# Mutating a minibinder against a Streptomyces STAS domain protein

The target is a STAS domain-containing protein from Streptomyces.

Target sequence: MDADAHLPVPPRPPAVVVVQGDMDLDTSAPLAESLLAAAHANPVVVLDTSGITFADSAFLNLLLQAHALTELRIAGPPHQLQRLLEMTGADAVLQLHPTVRAASSAVPLSDREAG

Starting binder sequence: GTVELYRERENGGNKDILRIIIDEETKEVEVEVEGIEVKSIEIEKSDERITVRITTEDRVEEYIYDLKSKELYALFFRPGRKPDYEFMLPIIIR

Folding the sequences together gives this model.
């Protein structure tokens, strides 16, 4: 007898992309390549931003580009990234989570009824 | 008329505040920034746009109002760099 027979099937873990350090026009090209590849390949992508030390509008444009390709979940934005998102209004567009665990456990938007 | 950009956010028991008010007819600008260490605030005005540039130790924040389209934009970048307005993002005013 399997005690788990009464539990819903857990969702597949989403792809997680980790970013660290300064993210500006000069430093974000390797991330852009990996993030966009993940966004093309996966219906949900978690971006772990907890290691970011700086972010600019070029980085934000990359996030919005990935958002258009997949369900992008931003995990652990540091204070400086939070300010960029909130002052521009991008926090109303992007899905933010306090941790990778929270982002990975969230219910995909495709599984929710259209409002 | 006047245009107002207002943002506030909670920051560890404090509030970060940005308030920019632009009088479209006189081009007078009022700026309030709280919760961050501002090194300078510069205001540039032309017949086409008004730019409020807020410089901190680690970033520059530009808030740009296009007087003809009546759209407000933001551009964040590292101090000492030329702004690249290709990355300018429209702001939702609410």
């Amino acid at each position: 007898m399997d005690a788990d027979a009464h539990l819903p099937v857990p969702p597949r873990p989403p792809a997680v992309v980790v970013v660290q350090g300064d993210m500006d026009l000069d430093t974000s090209a390797p991330l852009a390549e990996s993030l966009l590849a993940a966004a093309h390949a996966n219906p949900v992508v978690v971006l772990d931003t907890s290691g970011i030390t700086f972010a600019d509008s070029a980085f934000l444009n990359l996030l919005l580009q990935a958002h258009a390709l997949t369900e992008l979940r931003i995990a652990g934005p540091p204070h400086q990234l939070q300010r960029l998102l909130e002052m521009t209004g991008a926090d109303a567009v992007l899905q933010l989570h306090p941790t990778v665990r929270a982002a990975s456990s969230a219910v995909p938007l495709s599984d929710r009824e259209a409002g | 008329g006047t245009v107002e950009l207002y943002r506030e956010r909670e920051n560890g028991g404090n509030k970060d505040i940005l308030r920019i008010i632009i009088d479209e007819e006189t081009k007078e600008v009022e700026v309030e920034v709280e919760g961050i260490e501002v090194k300078s605030i510069e205001i540039e005005k032309s017949d086409e746009r008004i730019t409020v540039r807020i410089t901190t130790e680690d970033r520059v924040e530009e808030y740009i109002y296009d007087l003809k389209s009546k759209e407000l934009y933001a551009l964040f970048f590292r101090p000492g760099r030329k702004p690249d307005y290709e990355f300018m993002l429209p702001i939702i005013i609410r």

All structures and outcomes here are computed predictions, and none has been checked by experiment.

## 1. F76N

Binder Phe76, on strand 7, rests against target Leu84 and Met87 while its backbone hydrogen-bonds to Ser57. F76N is expected to weaken binding greatly. The variant has no reliable docked position, probably because a small polar amide cannot cover this hydrophobic patch. The starting design remains the parent.

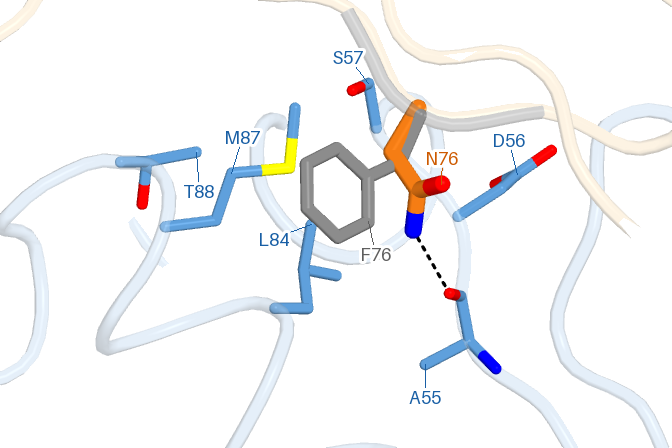
F76N, with the old side chain gray, the new one orange, and target residues including Ser57, Leu84 and Met87 blue. Only one of the repeated predictions is pictured each time, with dashes for its possible hydrogen bonds; only those that persist from model to model count as bonds in the text.

## 2. R9E/R59H

Binder Arg9, on strand 1, forms a salt bridge with target Glu86, hydrogen-bonds to His79 and Gln82, and touches Arg83 and Met87. Binder loop residue Arg59 meets target Phe54. Predicted binding with R9E/R59H worsens sharply. The binder shifts: His59 keeps its contact, but Glu9 only grazes target His79 and Arg83. Reversing the charge beside Glu86 is the likelier cause, though neither mutation is isolated.

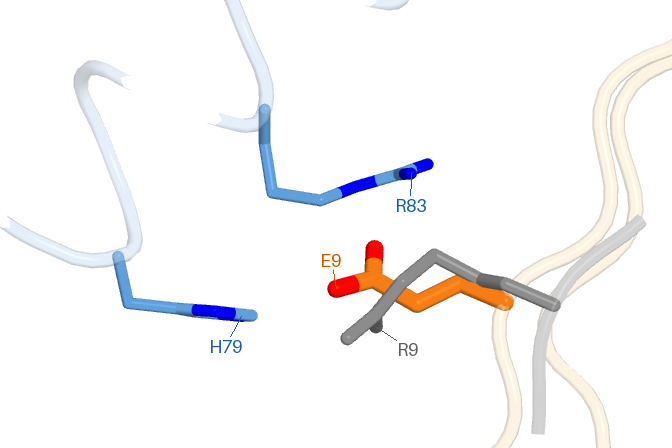
R9E near target His79 and Arg83, with the old binder laid onto the new pose.

## 3. N11Y

Binder Asn11, on strand 1, touches and hydrogen-bonds to target His79. The N11Y variant is predicted to be a better binder than the parent, and replaces it. Tyr11 lies against His79 without the hydrogen bond, suggesting that a broad ring suits the imidazole better than a short amide.

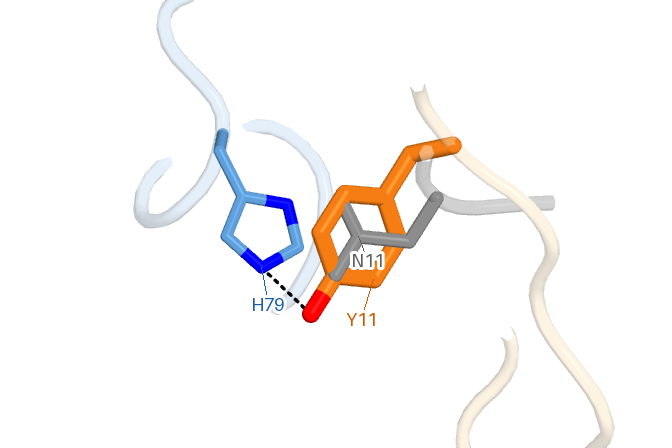
N11Y beside target His79.

## 4. F76L

In the new parent, binder Phe76 touches target Arg83, Leu84 and Met87. F76L is expected to weaken binding. Leucine keeps the backbone bonds to target Ser57 and contacts Phe54, Leu84 and Met87, but not Arg83. Hydrophobicity alone seems insufficient, and the ring's size and flat shape may matter.

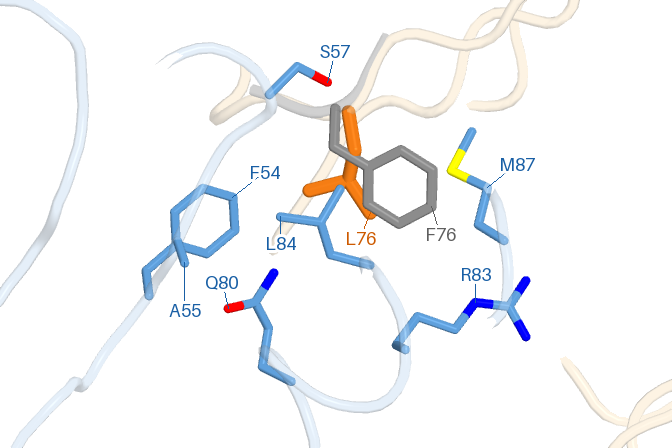
F76L among target Phe54, Ser57, Arg83, Leu84 and Met87.

## 5. F87D

Binder loop residue Phe87 covers target Leu25, Ala58 and Asn61, with a backbone hydrogen bond to Asn61. Modelled binding with F87D worsens. Aspartate keeps that bond and touches target Ser57 and Ala58, but misses Leu25. A short, charged side chain probably suits this partly nonpolar surface poorly.

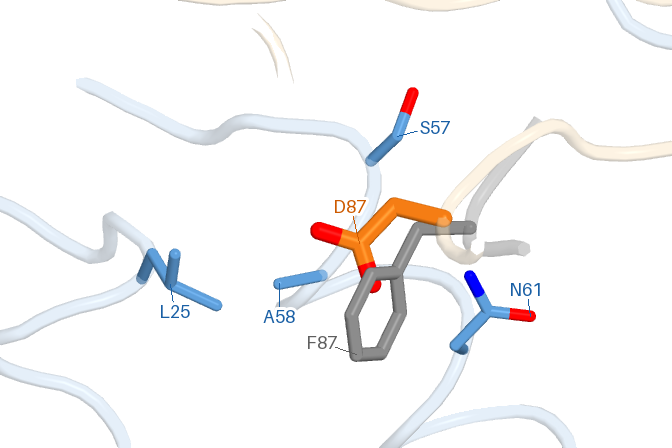
F87D with target Leu25, Ser57, Ala58 and Asn61.

## 6. R78W/P83K

In the binder's loop, Arg78 pairs with target Asp22 and touches Phe54, while binder Pro83 just brushes target Asp56. The R78W/P83K variant is predicted to be a far worse binder than the parent. No dependable complex emerges. Losing the salt bridge, adding a bulky ring or loosening the loop by removing proline could each contribute.

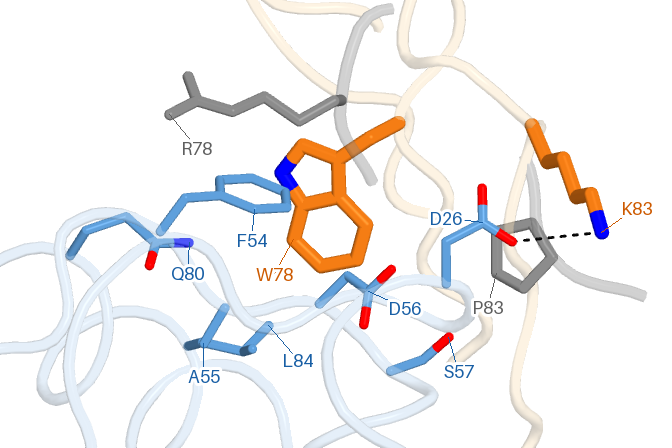
R78W/P83K near target Asp26, Phe54 and Asp56.

## 7. R9M

Binder Arg9 lies along target Arg83, Glu86 and Met87, forming a salt bridge with Glu86. R9M is expected to leave binding about as is, and the parent stays. Methionine touches the same residues plus target Gln82. Its packing, with relief from the like charge of Arg83, may offset the lost salt bridge.

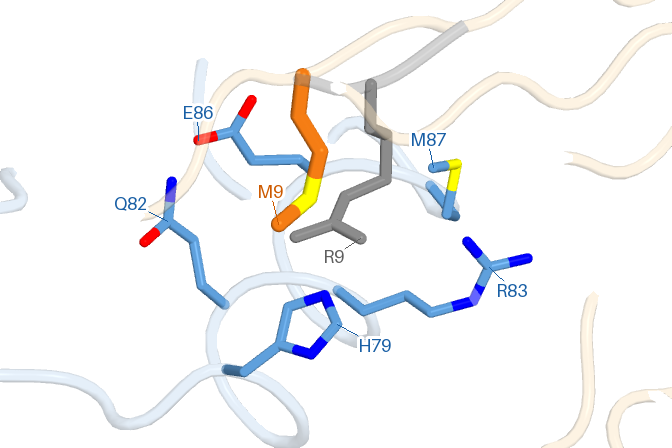
R9M with target Gln82, Arg83, Glu86 and Met87.

## 8. F76Y/F87L

Binder Phe76 contacts target Arg83, Leu84 and Met87, and binder Phe87 contacts target Leu25, Ala58 and Asn61. Computed binding with F76Y/F87L worsens. Tyr76 keeps its partners and adds target Phe54 and Gln80, whereas binder Leu87 makes no lasting contact. That loss plausibly explains the drop, although the added hydroxyl could also carry a cost.

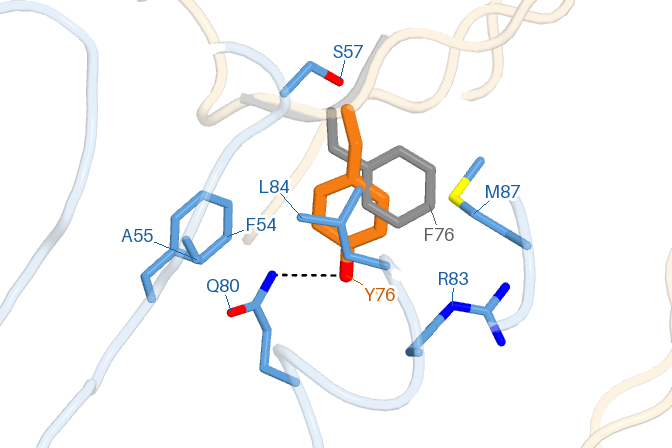
F76Y among target Phe54, Gln80, Arg83, Leu84 and Met87.

## 9. R7S/Y63R

Binder Arg7, on strand 1, hydrogen-bonds to the backbone of target Glu86. Both it and binder Tyr63, on strand 6, touch target Met87. The R7S/Y63R variant is modelled as a much poorer binder than the parent. Serine only skims target Arg83, and the new arginine keeps Met87 but brings positive charge near Arg83, which loses its salt bridge to binder Asp16. Lost contacts and repulsion may both contribute.

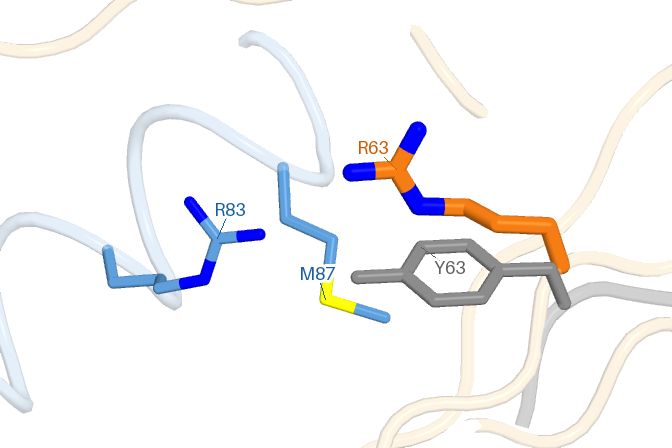
Y63R beside target Arg83 and Met87.

## 10. Y11S/F87L

Binder Tyr11 leans on target His79, and binder Phe87 on target Leu25, Ala58 and Asn61. Y11S/F87L is expected to weaken binding greatly. Neither replacement holds a steady contact, so both are probably too short to reach their patches.

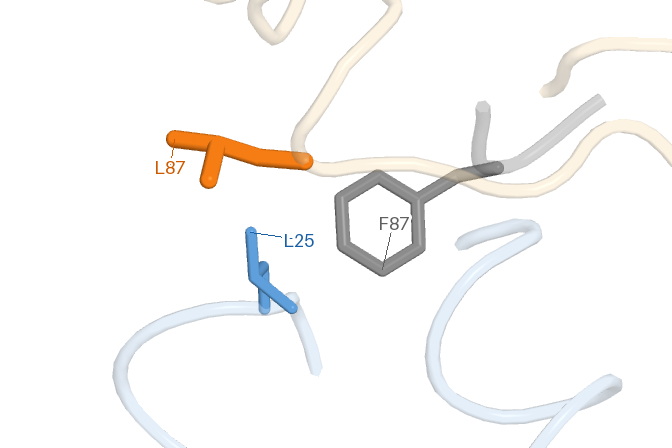
F87L near target Leu25, with the old binder laid onto the new pose.

## 11. L89N

Binder loop residue Leu89 sits against target Ser57, Leu60 and Thr88. Predicted binding with L89N worsens sharply. Asparagine makes only a backbone hydrogen bond to target Asn61, the binder shifts, and its Phe76 loses target Arg83 and Met87. A hydrophobic anchor here seems to help position the wider interface.

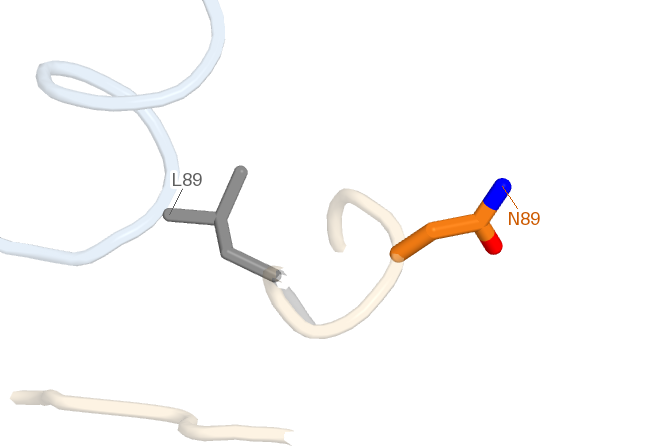
L89N, with the old binder laid onto the new pose and no target residue close enough to draw.

## 12. D16E/L89I

Binder Asp16, on strand 2, forms a salt bridge with target Arg83, and binder Leu89 touches target Ser57, Leu60 and Thr88. The D16E/L89I variant is predicted to bind better than the parent, and both mutations are carried forward with N11Y. Glu16 keeps the salt bridge, while Ile89 meets target Leu60, Asn61 and Thr88. The gain could come from the acid's longer reach, isoleucine's fit or both.

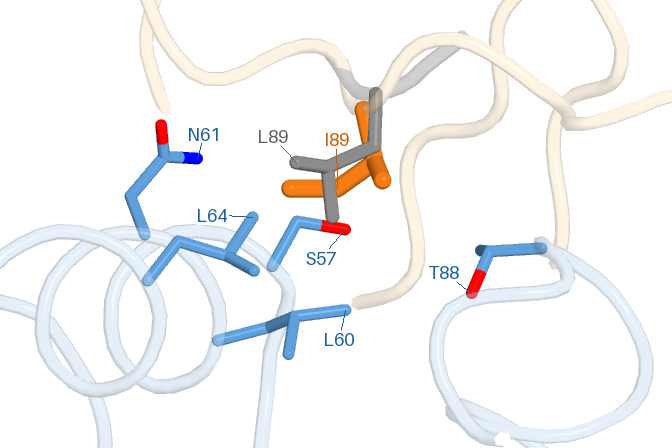
L89I with target Ser57, Leu60, Asn61 and Thr88.

## 13. R7V/F76S

Binder Arg7 now hydrogen-bonds to the backbone of target Glu86 and Met87, while binder Phe76 covers target Arg83, Leu84 and Met87. R7V/F76S is expected to weaken binding greatly. Valine makes no stable contact. Serine retains the backbone bonds to target Ser57 but otherwise touches only Met87. Lost hydrogen bonds and reduced hydrophobic cover may share the blame.

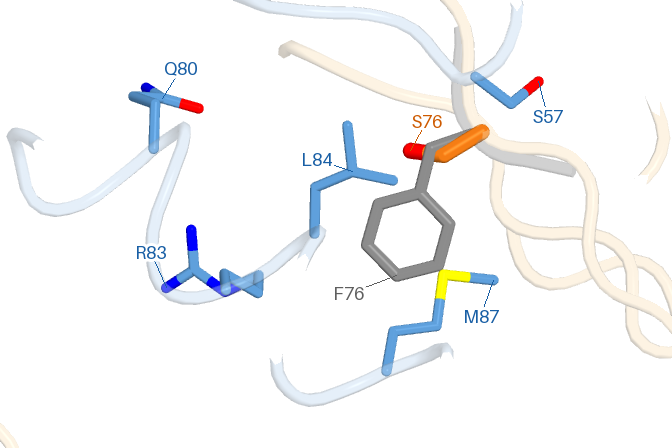
F76S with target Ser57, Arg83, Leu84 and Met87.

## 14. R9K

Binder Arg9 lies along target Arg83 and forms a salt bridge with Glu86. Modelled binding with R9K worsens sharply. Lysine keeps the salt bridge, but it and binder Ile36 and Phe76 all lose touch with target Arg83. Since methionine is tolerated in the earlier parent, packing along this helix may matter more than charge, though the contacts hardly explain so large a drop.

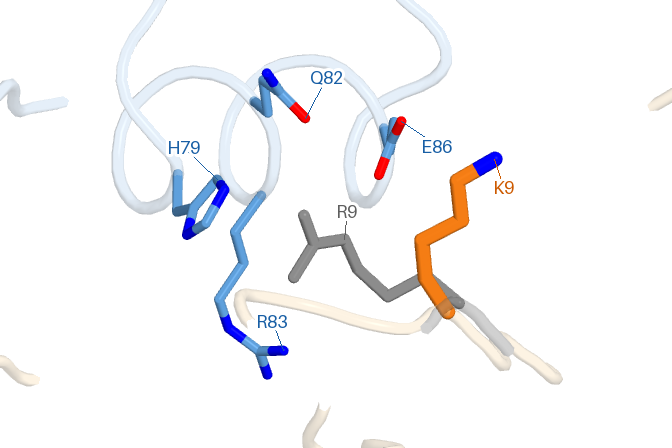
R9K with target His79, Gln82, Arg83 and Glu86.

## 15. L5V

Binder Leu5, on strand 1, has no persistent contact with the target. The L5V variant is predicted to be about as good a binder as the parent, and is not kept. Some contacts elsewhere rearrange, but valine also stays off the target and presumably fits the strand well enough.

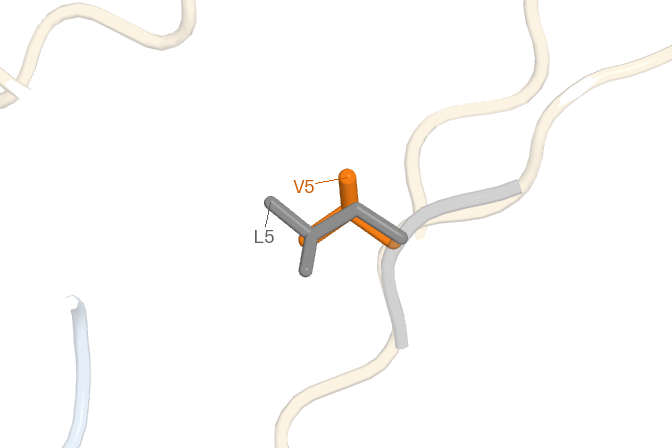
L5V, with no target residue close enough to draw.

## 16. F76Q/P90Q

Binder Phe76 rests on target Arg83, Leu84 and Met87, while binder loop residue Pro90 grazes target Thr88. F76Q/P90Q is expected to weaken binding greatly. The variant cannot be placed reliably. This echoes F76N and suggests that an amide suits the patch poorly, although removing proline may add to the loss.

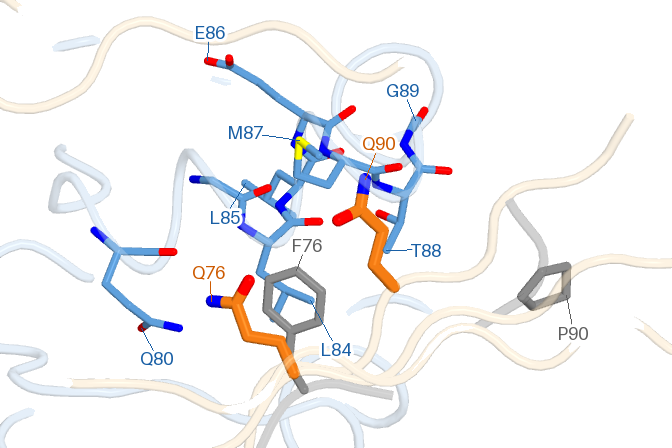
F76Q/P90Q laid onto the parent's pose, near target Arg83, Leu84, Met87 and Thr88.

## 17. Y11R

Binder Tyr11 lies against target His79. Predicted binding with Y11R holds, and the parent keeps tyrosine. Arginine also touches His79, so its flat guanidinium group and long chain may offer a surface comparable to the ring.

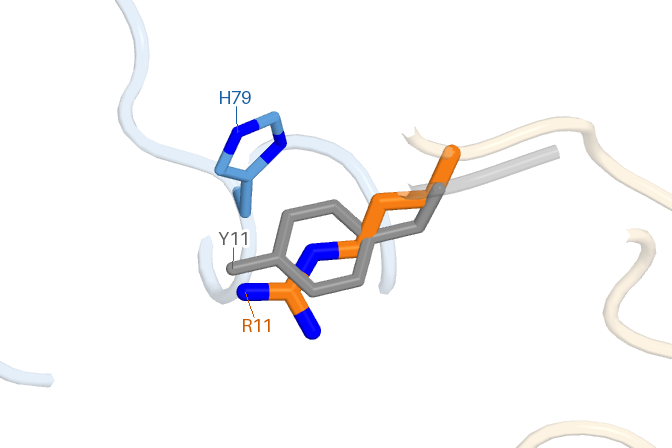
Y11R beside target His79.

## 18. R7F/Y11Q

Binder Arg7 bonds to the backbone of target Glu86 and Met87, and binder Tyr11 touches target His79. The R7F/Y11Q variant is computed to be a worse binder than the parent. Phenylalanine contacts target Arg83, Glu86 and Met87, but its ring cannot donate those hydrogen bonds. Glutamine touches and hydrogen-bonds to His79, much as the original asparagine does. Either change could account for the decline.

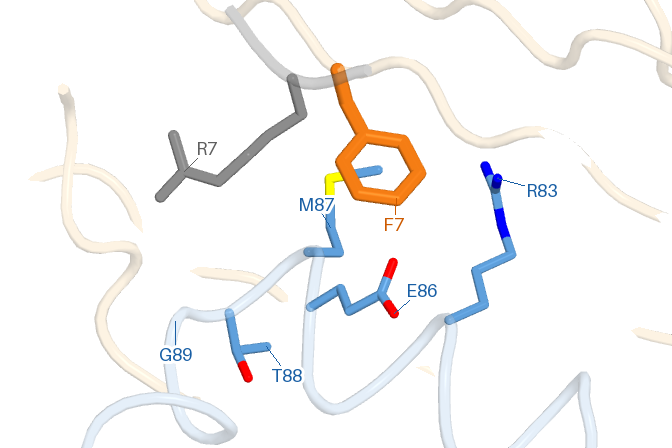
R7F with target Arg83, Glu86 and Met87.

## 19. E61L/F76I

Binder Glu61, on strand 6, forms a salt bridge with target Arg83, and binder Phe76 contacts target Arg83, Leu84 and Met87. Modelled binding with E61L/F76I worsens sharply. Leucine trades the salt bridge for contact with target Met87. Isoleucine keeps the backbone bonds to target Ser57 but otherwise reaches only Leu84. Losing both the charge pair and the ring probably compounds the cost.

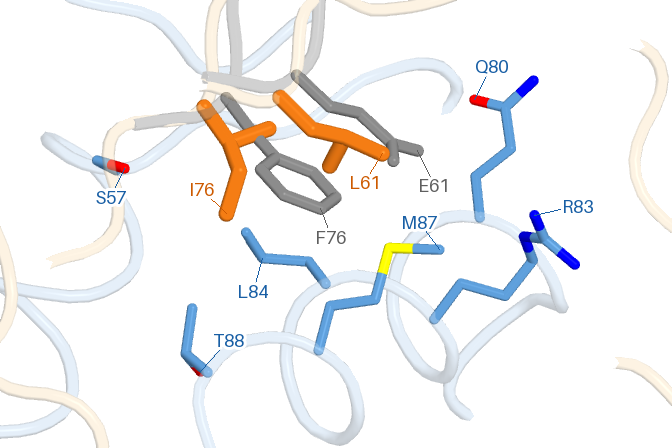
E61L/F76I with target Ser57, Arg83, Leu84 and Met87.

## The best design

The best design carries N11Y/D16E/L89I. It is predicted to bind far better than the starting design, and its interface is modelled with confidence.

Final binder sequence: GTVELYREREYGGNKEILRIIIDEETKEVEVEVEGIEVKSIEIEKSDERITVRITTEDRVEEYIYDLKSKELYALFFRPGRKPDYEFMIPIIIR

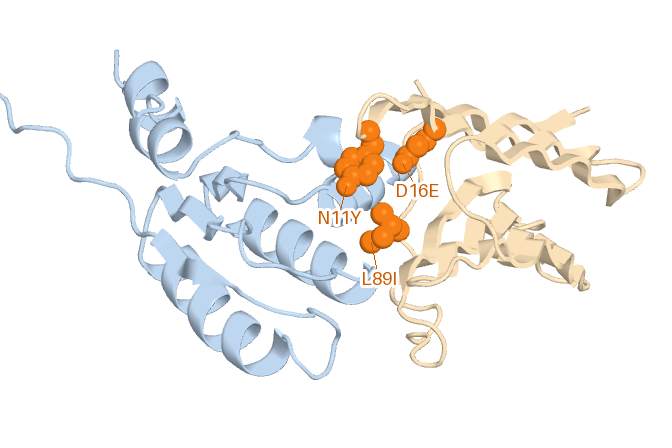
The whole final complex, with the target pale blue, the binder pale orange, and the side chains changed by N11Y/D16E/L89I as orange spheres.

## What this target wants from a binder

The predictions favor three hydrophobic anchors on the binder. Phenylalanine at position 76 covers target Leu84 and Met87, from a strand whose backbone bonds to target Ser57. Phenylalanine at 87 reaches target Leu25 and Ala58. Isoleucine or leucine at 89 sits against target Leu60 and Thr88.

Along binder strand 1, they favor large side chains: arginine at 7 to hydrogen-bond to the target backbone, arginine or methionine at 9 to lie along target Arg83 and Glu86, and tyrosine or arginine at 11 against target His79.

The favored design also complements the target's charges. Its acidic residues at 16 and 61 pair with target Arg83, and its arginines at 78 and 81 pair with target Asp22 and Asp24, though no variant isolates these pairs.

The predictions argue against smaller or polar residues at the anchors, and against lysine at binder position 9, however conservative it looks. With less certainty, because the evidence comes from paired mutations, they also disfavor an acid at 9, losing the arginine at 7, and extra positive charge beside target Arg83.